Side-chain substitutions in an antibody against a HicA-family toxin

A protein surface that mixes charged and nonpolar side chains poses a chemical trade-off. A binder gains by covering the nonpolar groups, but every charge it strips of water needs a new polar partner, and everything must fit without strain. Here that surface belonged to a bacterial addiction module toxin of the HicA family, and the binder was an antibody Fv. All structures and binding outcomes were computed, not measured.

The target sequence was: MGRLAGFSYRQIIKILKTFGFVFHRQAAGSHEIWFNPESNSYTTIPNHSGDMPEGTLRAILKQGGIEPEDFLSRS

The starting design was: VH: QVQLVQSGAEVKKPGASVKVSCKGSGYTLTGRRFHWVRQAPGQRLEWIGEIKILRGKAKYNQKFKGRVTLTVDISASTAYMELSSLRSEDTAVYYCARLVIADDNRLKYIWGQGTLVTVSS VL: DVVMTQSPLSLPVTPGEPASISCRSSQSVLNGAGINVLNWYLQKPGQSPQLLIYGASMRASGVPDRFSGSGSGTDFTLKISRVEAEDVGVYYCMQFGQAPHTFGQGTKVEIK

Folding the sequences together gives this model.
């Protein structure tokens, strides 16, 4: 069961903002660095159309220090 | 508009405990933590800790470990800081704060008005 | 603990003149993403602290552009291009790259 499937870039950044993440800078390609100025956490998010691959979202959350259950509670 | 209102001033004896409340009002799209800071008279600001609202998980300045407890009552939109085994050195103004992202997409901290705790023998 | 050292501790100014406050950390506050986790706060007389600058150089909401932050690693500067009367108060730098989060001693800015 792909509990982290079906999220777009826009849905992901909307949820990450509720955890305190803000856009910091553009990185290579479509990748963006997002930073949490409360916790000193950061994560890299590709900005492309369509659904984010589930493995990619899982990596975004792990890097950002966000539990999948907390993320899903905000969706 | 987000607003934080803290409980009133307290006078305590050494060895007692104090519990300061911080009630939020208004809505925010960012910040899932309450931050706690204190300032003794004539001294710099000092970080006490922070608590994540969703799970009630707290981080503490180790200086206060074992004496401070942070909690949140989500249904009441209220955070609490309890400090035990009070000493005269704990006399300070205690502040709570929350992060918001304002309409201009920039950060702003909303601070409570402060709660004076006086510990006297 | 990361020690934050501000200079000067007292800064009398004439309105309209520039002001500059230095902050030095005992350890780098640059994180693995290349971000300086360094904030500046102003505490006006009788008020709670307010955020001025985050990430060493980003102005907080509503902060006039006469305030600017710069620096990296261990050395940081807050500048006020033209001091106004409402800018009086105590300025603090703060790092949050390592727990506990720590503040500088404060720089008291006052009209002379």

HC and LC mark the binder's heavy and light chains, and numbering is sequential along each chain. Each trial was compared with the parent sequence, meaning the best design up to that point.

Trial 1 made LC p.Ala33Arg in CDR-L1, where alanine rested against target Tyr42. The variant was predicted to bind more loosely than the parent sequence and was dropped. Arginine still lay against Tyr42 but found no new partner, so its bulk and charge probably went uncompensated.

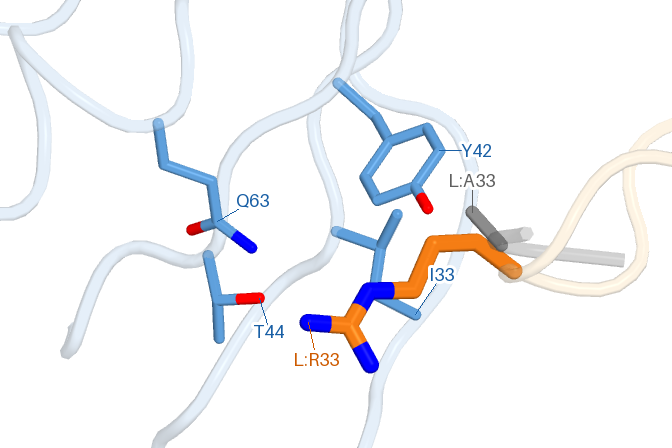
LC p.Ala33Arg is shown with the old side chain in gray, the new one in orange, and target Ile33, Tyr42, Thr44 and Gln63 in blue. Throughout, dashed lines are the polar contacts of just the one model drawn; a bond that most other predictions lack is treated as absent in the text.

Trial 2 combined HC p.Asn105Asp and HC p.Leu107Val in CDR-H3. The asparagine had no lasting contact, while the leucine touched target Pro37. When the pair was introduced, predicted binding improved, and both substitutions were carried forward. HC Asp105 formed a salt bridge with target Lys17, and HC Val107 still reached Pro37. The backbones of HC Arg32 and HC Arg33 also gained hydrogen bonds to target Glu38. The new charge pair offered a plausible explanation, although neither substitution was tested alone.

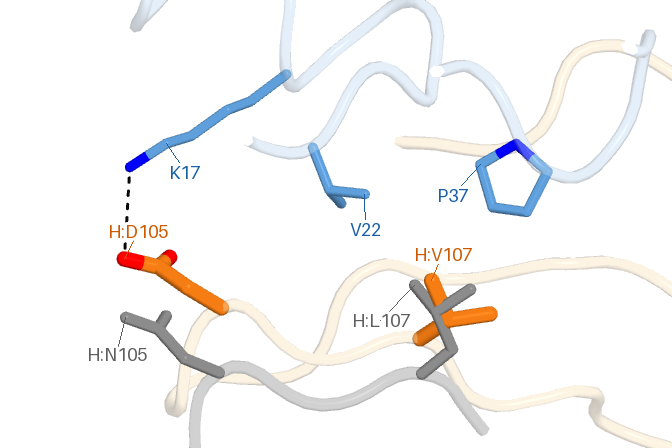
HC p.Asn105Asp and HC p.Leu107Val are shown with target Lys17, Val22 and Pro37.

Trial 3 paired LC p.Ala33Tyr with LC p.Gly97Tyr. The alanine now made a backbone hydrogen bond to target Arg25 besides touching Tyr42, and the glycine grazed target Asn40. Swapped into the parent sequence, the tyrosines impaired modelled binding. LC Tyr33 contacted target Ile33 and Tyr42 and hydrogen-bonded to Gln63, while LC Tyr97 added little. However, the Arg25 bond disappeared and LC Asn31 lost its packing against Tyr42, suggesting that new contacts had displaced more useful ones.

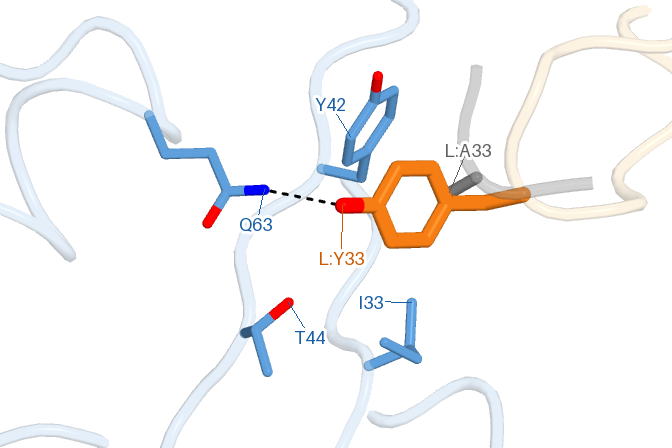
LC p.Ala33Tyr is shown with target Ile33, Tyr42, Thr44 and Gln63.

Trial 4 assessed HC p.Leu54Glu in CDR-H2, at a leucine with no stable target contact in the parent sequence. The variant was predicted to perform like its parent and was not kept. Glutamate formed a salt bridge with target Arg74, while HC Arg33 lost its backbone bond to target Glu38. These effects may have cancelled, and exposed salt bridges often contribute little because water already solvates both partners well.

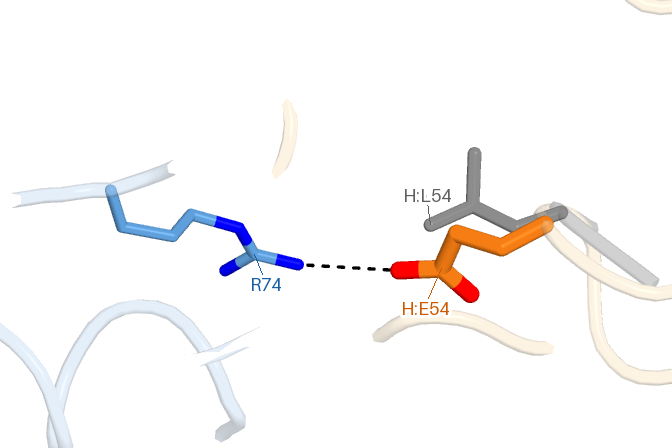
HC p.Leu54Glu is shown with target Arg74.

Trial 5 used HC p.Asp105Glu to lengthen the acid paired with target Lys17. Computationally, this binder bound comparably to the parent sequence, so aspartate stayed. Glutamate preserved the salt bridge, probably because the flexible lysine could meet a carboxylate at either distance.

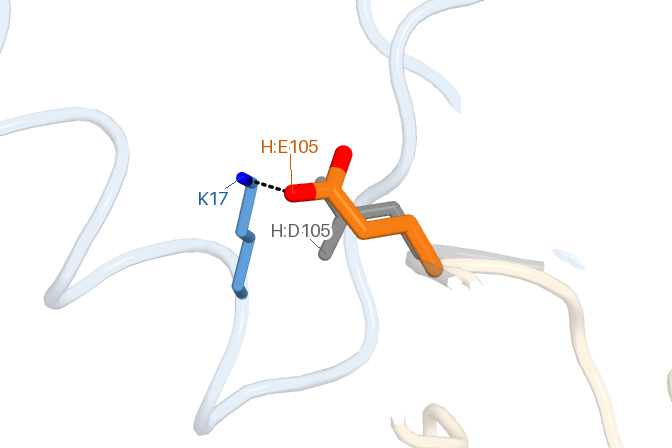
HC p.Asp105Glu is shown with target Lys17.

Trial 6 joined HC p.Leu99Trp with LC p.Val37Gln. The leucine lay against target Pro37 and Glu38, and the valine against target Asn40. The prediction flagged this variant as far looser than the parent sequence. Both replacements kept those contacts, and glutamine added a hydrogen bond to Asn40. Yet HC Arg32 lost its backbone bond to Glu38, and HC Val107 came away from Pro37. Extra bulk at either position may have pushed neighbors out of place.

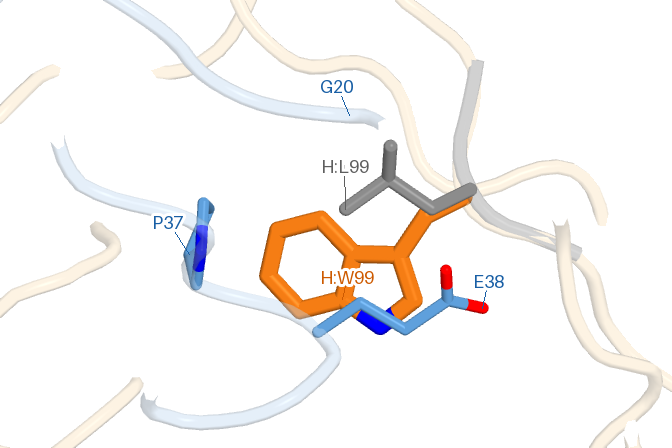
HC p.Leu99Trp is shown with target Gly20, Pro37 and Glu38.

Trial 7 made LC p.Ala33Leu, at the alanine that contacted target Arg25 and Tyr42. When leucine was introduced, predicted binding weakened. It touched target Ile33 and Tyr42, but the backbone bond to Arg25 and the packing of LC Asn31 against Tyr42 were again lost. With no added charge or second substitution involved, size was the likely difficulty.

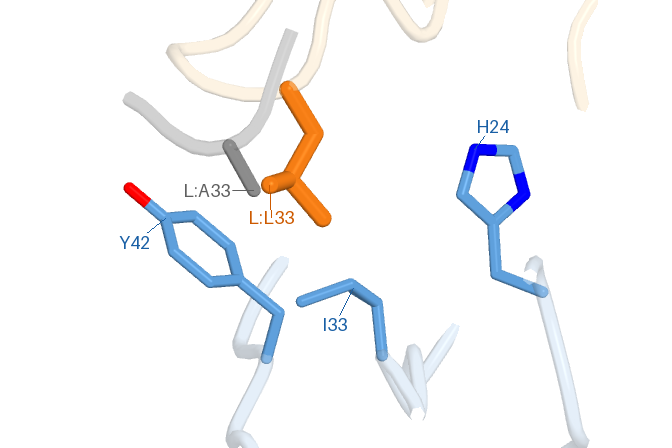
LC p.Ala33Leu is shown with target His24, Ile33 and Tyr42.

Trial 8 combined HC p.Arg33Asn and LC p.Gly32Trp. The arginine held target Glu38 through packing and a backbone hydrogen bond, while the glycine brushed target Tyr42. Swapped into the parent sequence, the pair left computed binding essentially unaltered and was not retained. Asparagine preserved both Glu38 interactions, and tryptophan scarcely engaged Tyr42. A backbone bond need not depend on side-chain identity, which may explain the tolerance, though opposing effects could have been hidden.

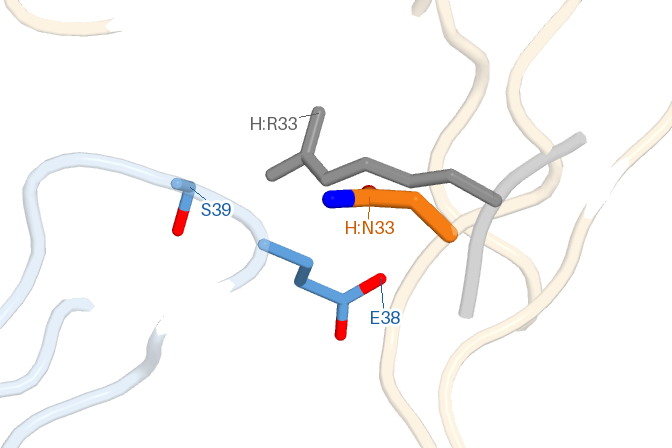
HC p.Arg33Asn is shown with target Glu38 and Ser39.

Trial 9 assessed HC p.Arg55Asn with LC p.Ala33Asp. The arginine formed a salt bridge with target Asp70, and the alanine contacted target Arg25 and Tyr42. The binder was predicted to underperform the parent sequence. LC Asp33 kept alanine's contacts, whereas HC Asn55 had no lasting partner. Losing the salt bridge was a plausible cost, but placing a charge against Tyr42 could also have contributed.

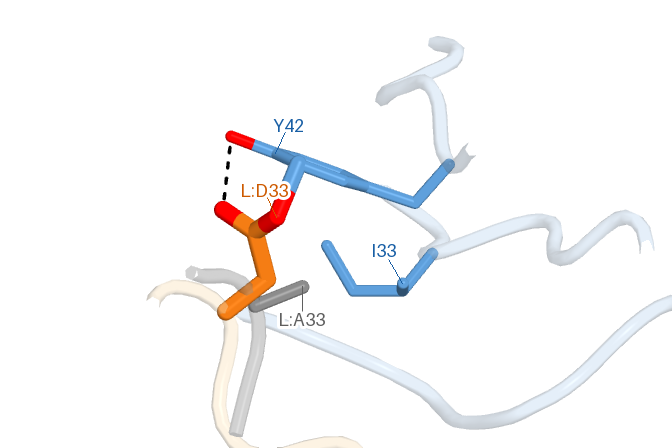
LC p.Ala33Asp is shown with target Ile33 and Tyr42.

Trial 10 made HC p.Leu54Pro, at the leucine that lacked a stable contact. Computationally, this binder bound more favorably, and it became the parent sequence. Proline made no persistent contact either, so the contacts did not explain the gain. Its ring restricts the backbone and may have steadied CDR-H2 in a way that leucine and glutamate could not.

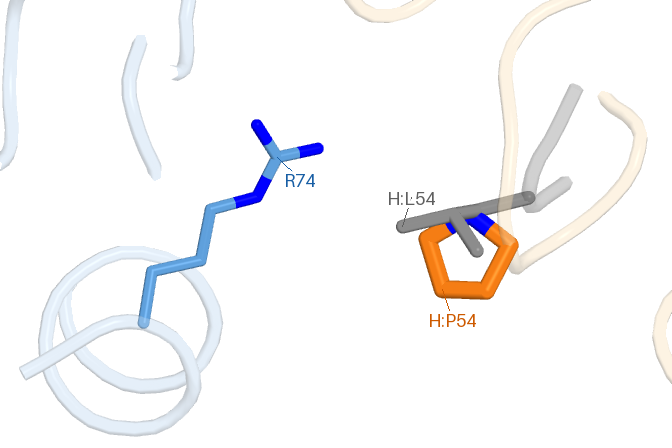
HC p.Leu54Pro is shown with target Arg74.

Trial 11 used LC p.Val37Ala to shorten a side chain resting on target Asn40. The variant was predicted to bind more tightly than the parent sequence, and alanine was carried forward. It only grazed Asn40, but HC Val107 gained contact with target Val22, and LC Phe96 exchanged contact with target Glu38 for Phe35. Removing bulk probably let the surrounding residues settle more comfortably.

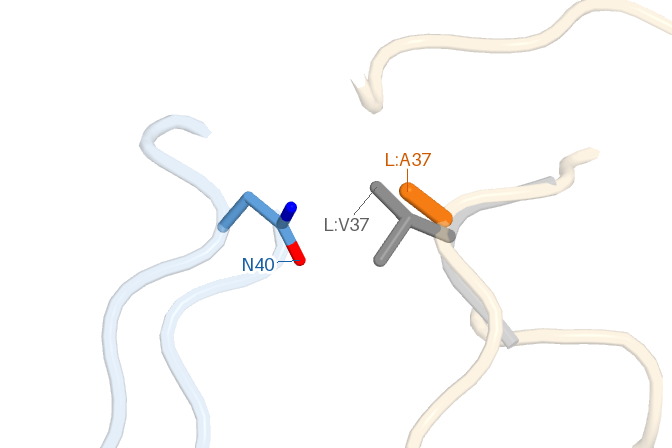
LC p.Val37Ala is shown with target Asn40.

Trial 12 paired LC p.Gly32Leu with LC p.Gly55Leu, at glycines that lightly touched target Tyr42 and Phe35, respectively. When both were introduced, predicted binding weakened greatly. LC Leu32 had no stable contact, and LC Leu55 lay against Phe35. Meanwhile, HC Val107 and LC Tyr54 lost their packing against target Pro37, as did LC Asn31 against Tyr42. The earlier tolerance of LC Trp32 hinted that LC Leu55 acted as a wedge, but no variant isolated it.

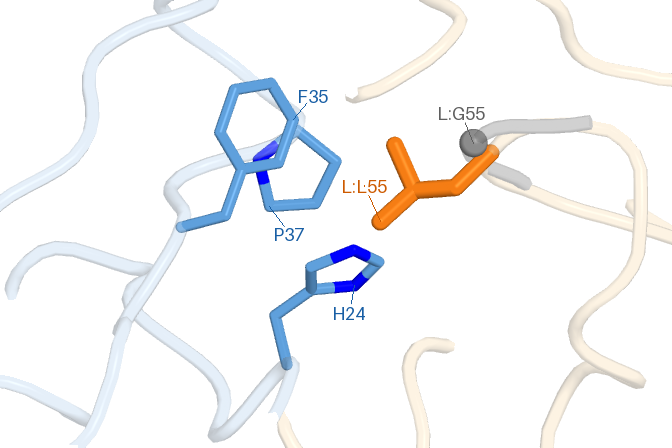
LC p.Gly55Leu is shown with target His24, Phe35 and Pro37.

Trial 13 made HC p.Leu99Pro, at the CDR-H3 leucine covering target Pro37 and Glu38. Swapped into the parent sequence, proline severely impaired modelled binding. It reached only Glu38, and backbone bonds from HC Gly31 to target Thr18 and from HC Arg32 to Glu38 vanished. Proline's shorter reach and missing amide hydrogen probably disturbed both local packing and the neighboring CDR-H1.

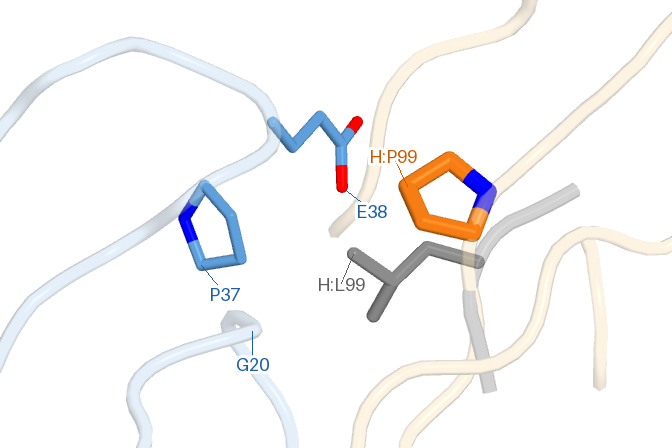
HC p.Leu99Pro is shown with target Gly20, Pro37 and Glu38.

Trial 14 assessed LC p.Met58Arg with LC p.Phe96Thr. The methionine touched target His24 and Phe35, and the phenylalanine touched target Phe35, Pro37 and Asn40. The binder was predicted to outperform the parent sequence, and both substitutions were kept. LC Arg58 lay against His24 and hydrogen-bonded to its backbone and side chain, while LC Thr96 only skimmed Pro37 and Asn40. The new bonds may have outweighed the lost packing, or threonine may have relieved crowding; the trial could not separate these possibilities.

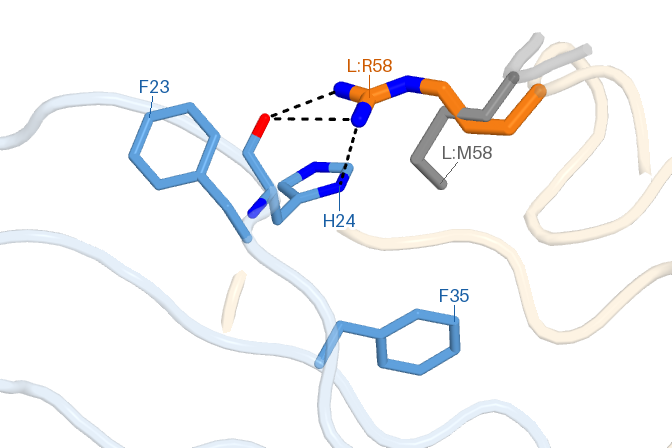
LC p.Met58Arg is shown with target Phe23, His24 and Phe35.

Trial 15 made HC p.Tyr109Arg, at a tyrosine in only glancing contact with target Pro37 and Glu38. The prediction flagged the variant as far looser than the parent sequence. Arginine found no stable target partner, and the salt bridges from HC Arg32 to target Asp70 and from HC Arg33 to Glu38 were lost. The tyrosine may have supported the surrounding loops, or the added positive charge may have unsettled those arginines.

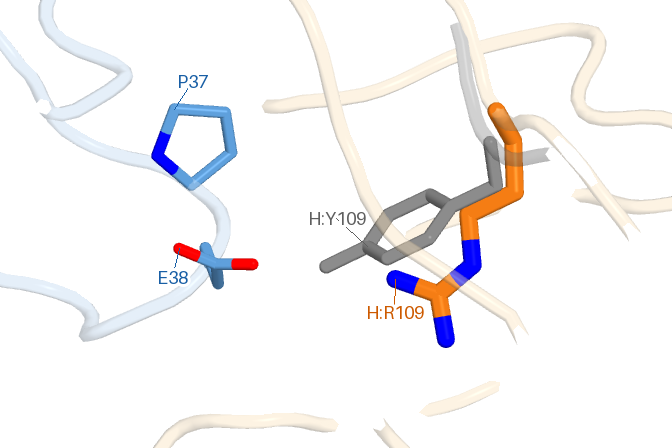
HC p.Tyr109Arg is shown with target Pro37 and Glu38.

Trial 16 combined HC p.Arg55Lys and HC p.Val107Met. The arginine paired with target Asp70, and the valine sat against target Val22 and Pro37. Computationally, this binder bound far less favorably than the parent sequence. Lysine lost the salt bridge despite keeping the charge, and methionine retained only Pro37. Arginine's longer reach and valine's compact shape could both have mattered, in unknown proportions.

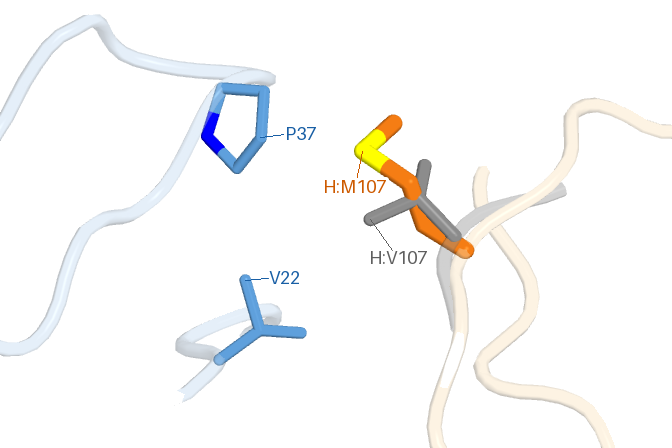
HC p.Val107Met is shown with target Val22 and Pro37.

Trial 17 made HC p.Pro54Gln, replacing a proline with no lasting target contact. When glutamine was introduced, predicted binding weakened, so proline stayed. Glutamine merely brushed target Asp70, while backbone bonds from HC Gly31 to target Arg74 and from HC Arg33 to target Glu38 disappeared. This fitted the inference that proline helped indirectly, through loop shape.

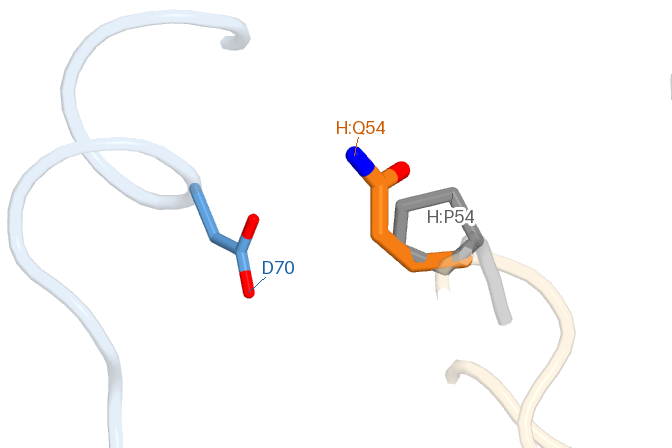
HC p.Pro54Gln is shown with target Asp70.

The best design overall came from trial 14 and was predicted to bind far better than the start, with a confidently modelled interface. It carried HC p.Leu54Pro, HC p.Asn105Asp, HC p.Leu107Val, LC p.Val37Ala, LC p.Met58Arg and LC p.Phe96Thr.

Its sequence was: VH: QVQLVQSGAEVKKPGASVKVSCKGSGYTLTGRRFHWVRQAPGQRLEWIGEIKIPRGKAKYNQKFKGRVTLTVDISASTAYMELSSLRSEDTAVYYCARLVIADDDRVKYIWGQGTLVTVSS VL: DVVMTQSPLSLPVTPGEPASISCRSSQSVLNGAGINALNWYLQKPGQSPQLLIYGASRRASGVPDRFSGSGSGTDFTLKISRVEAEDVGVYYCMQTGQAPHTFGQGTKVEIK

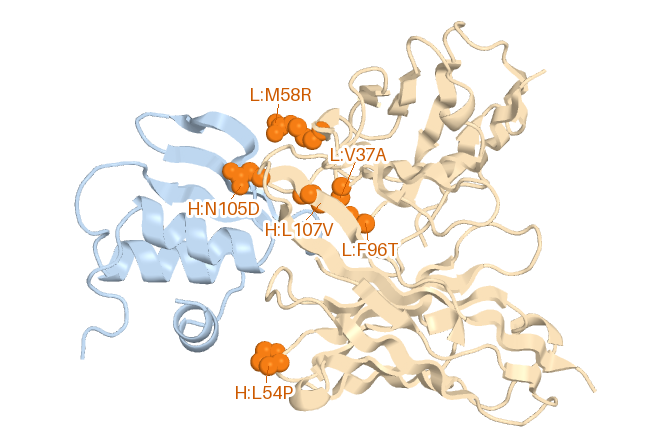
The whole final complex is shown with the target in pale blue, the binder in pale orange, and side chains that differ from the start as orange spheres.

Against this target, the predictions favored closely fitted nonpolar side chains among well-placed polar ones. HC Leu99, HC Ile101, HC Val107 and LC Tyr54 covered the patch around target Val22, Pro37 and Glu38, while LC Ile35 covered target His24 and Phe35. HC Arg32, HC Arg33 and HC His35 supplied hydrogen bonds to Glu38, partly through backbone, and LC Asn31 bonded to target Asn40. The favored designs also offered target Lys17 an acid of either length at HC 105, Asp70 an arginine at HC 55, and His24 an arginine at LC 58, although the evidence for these benefits came from paired substitutions.

The predictions further favored alanine at LC 33 and LC 37, proline at HC 54 and tyrosine at HC 109, despite their modest or absent contacts. They argued against larger residues at LC 33, proline at HC 99 and arginine at HC 109, and less conclusively against added bulk at HC 99, HC 107 and LC 55. Above all, they favored side chains that left their neighbors' packing and backbone hydrogen bonds intact.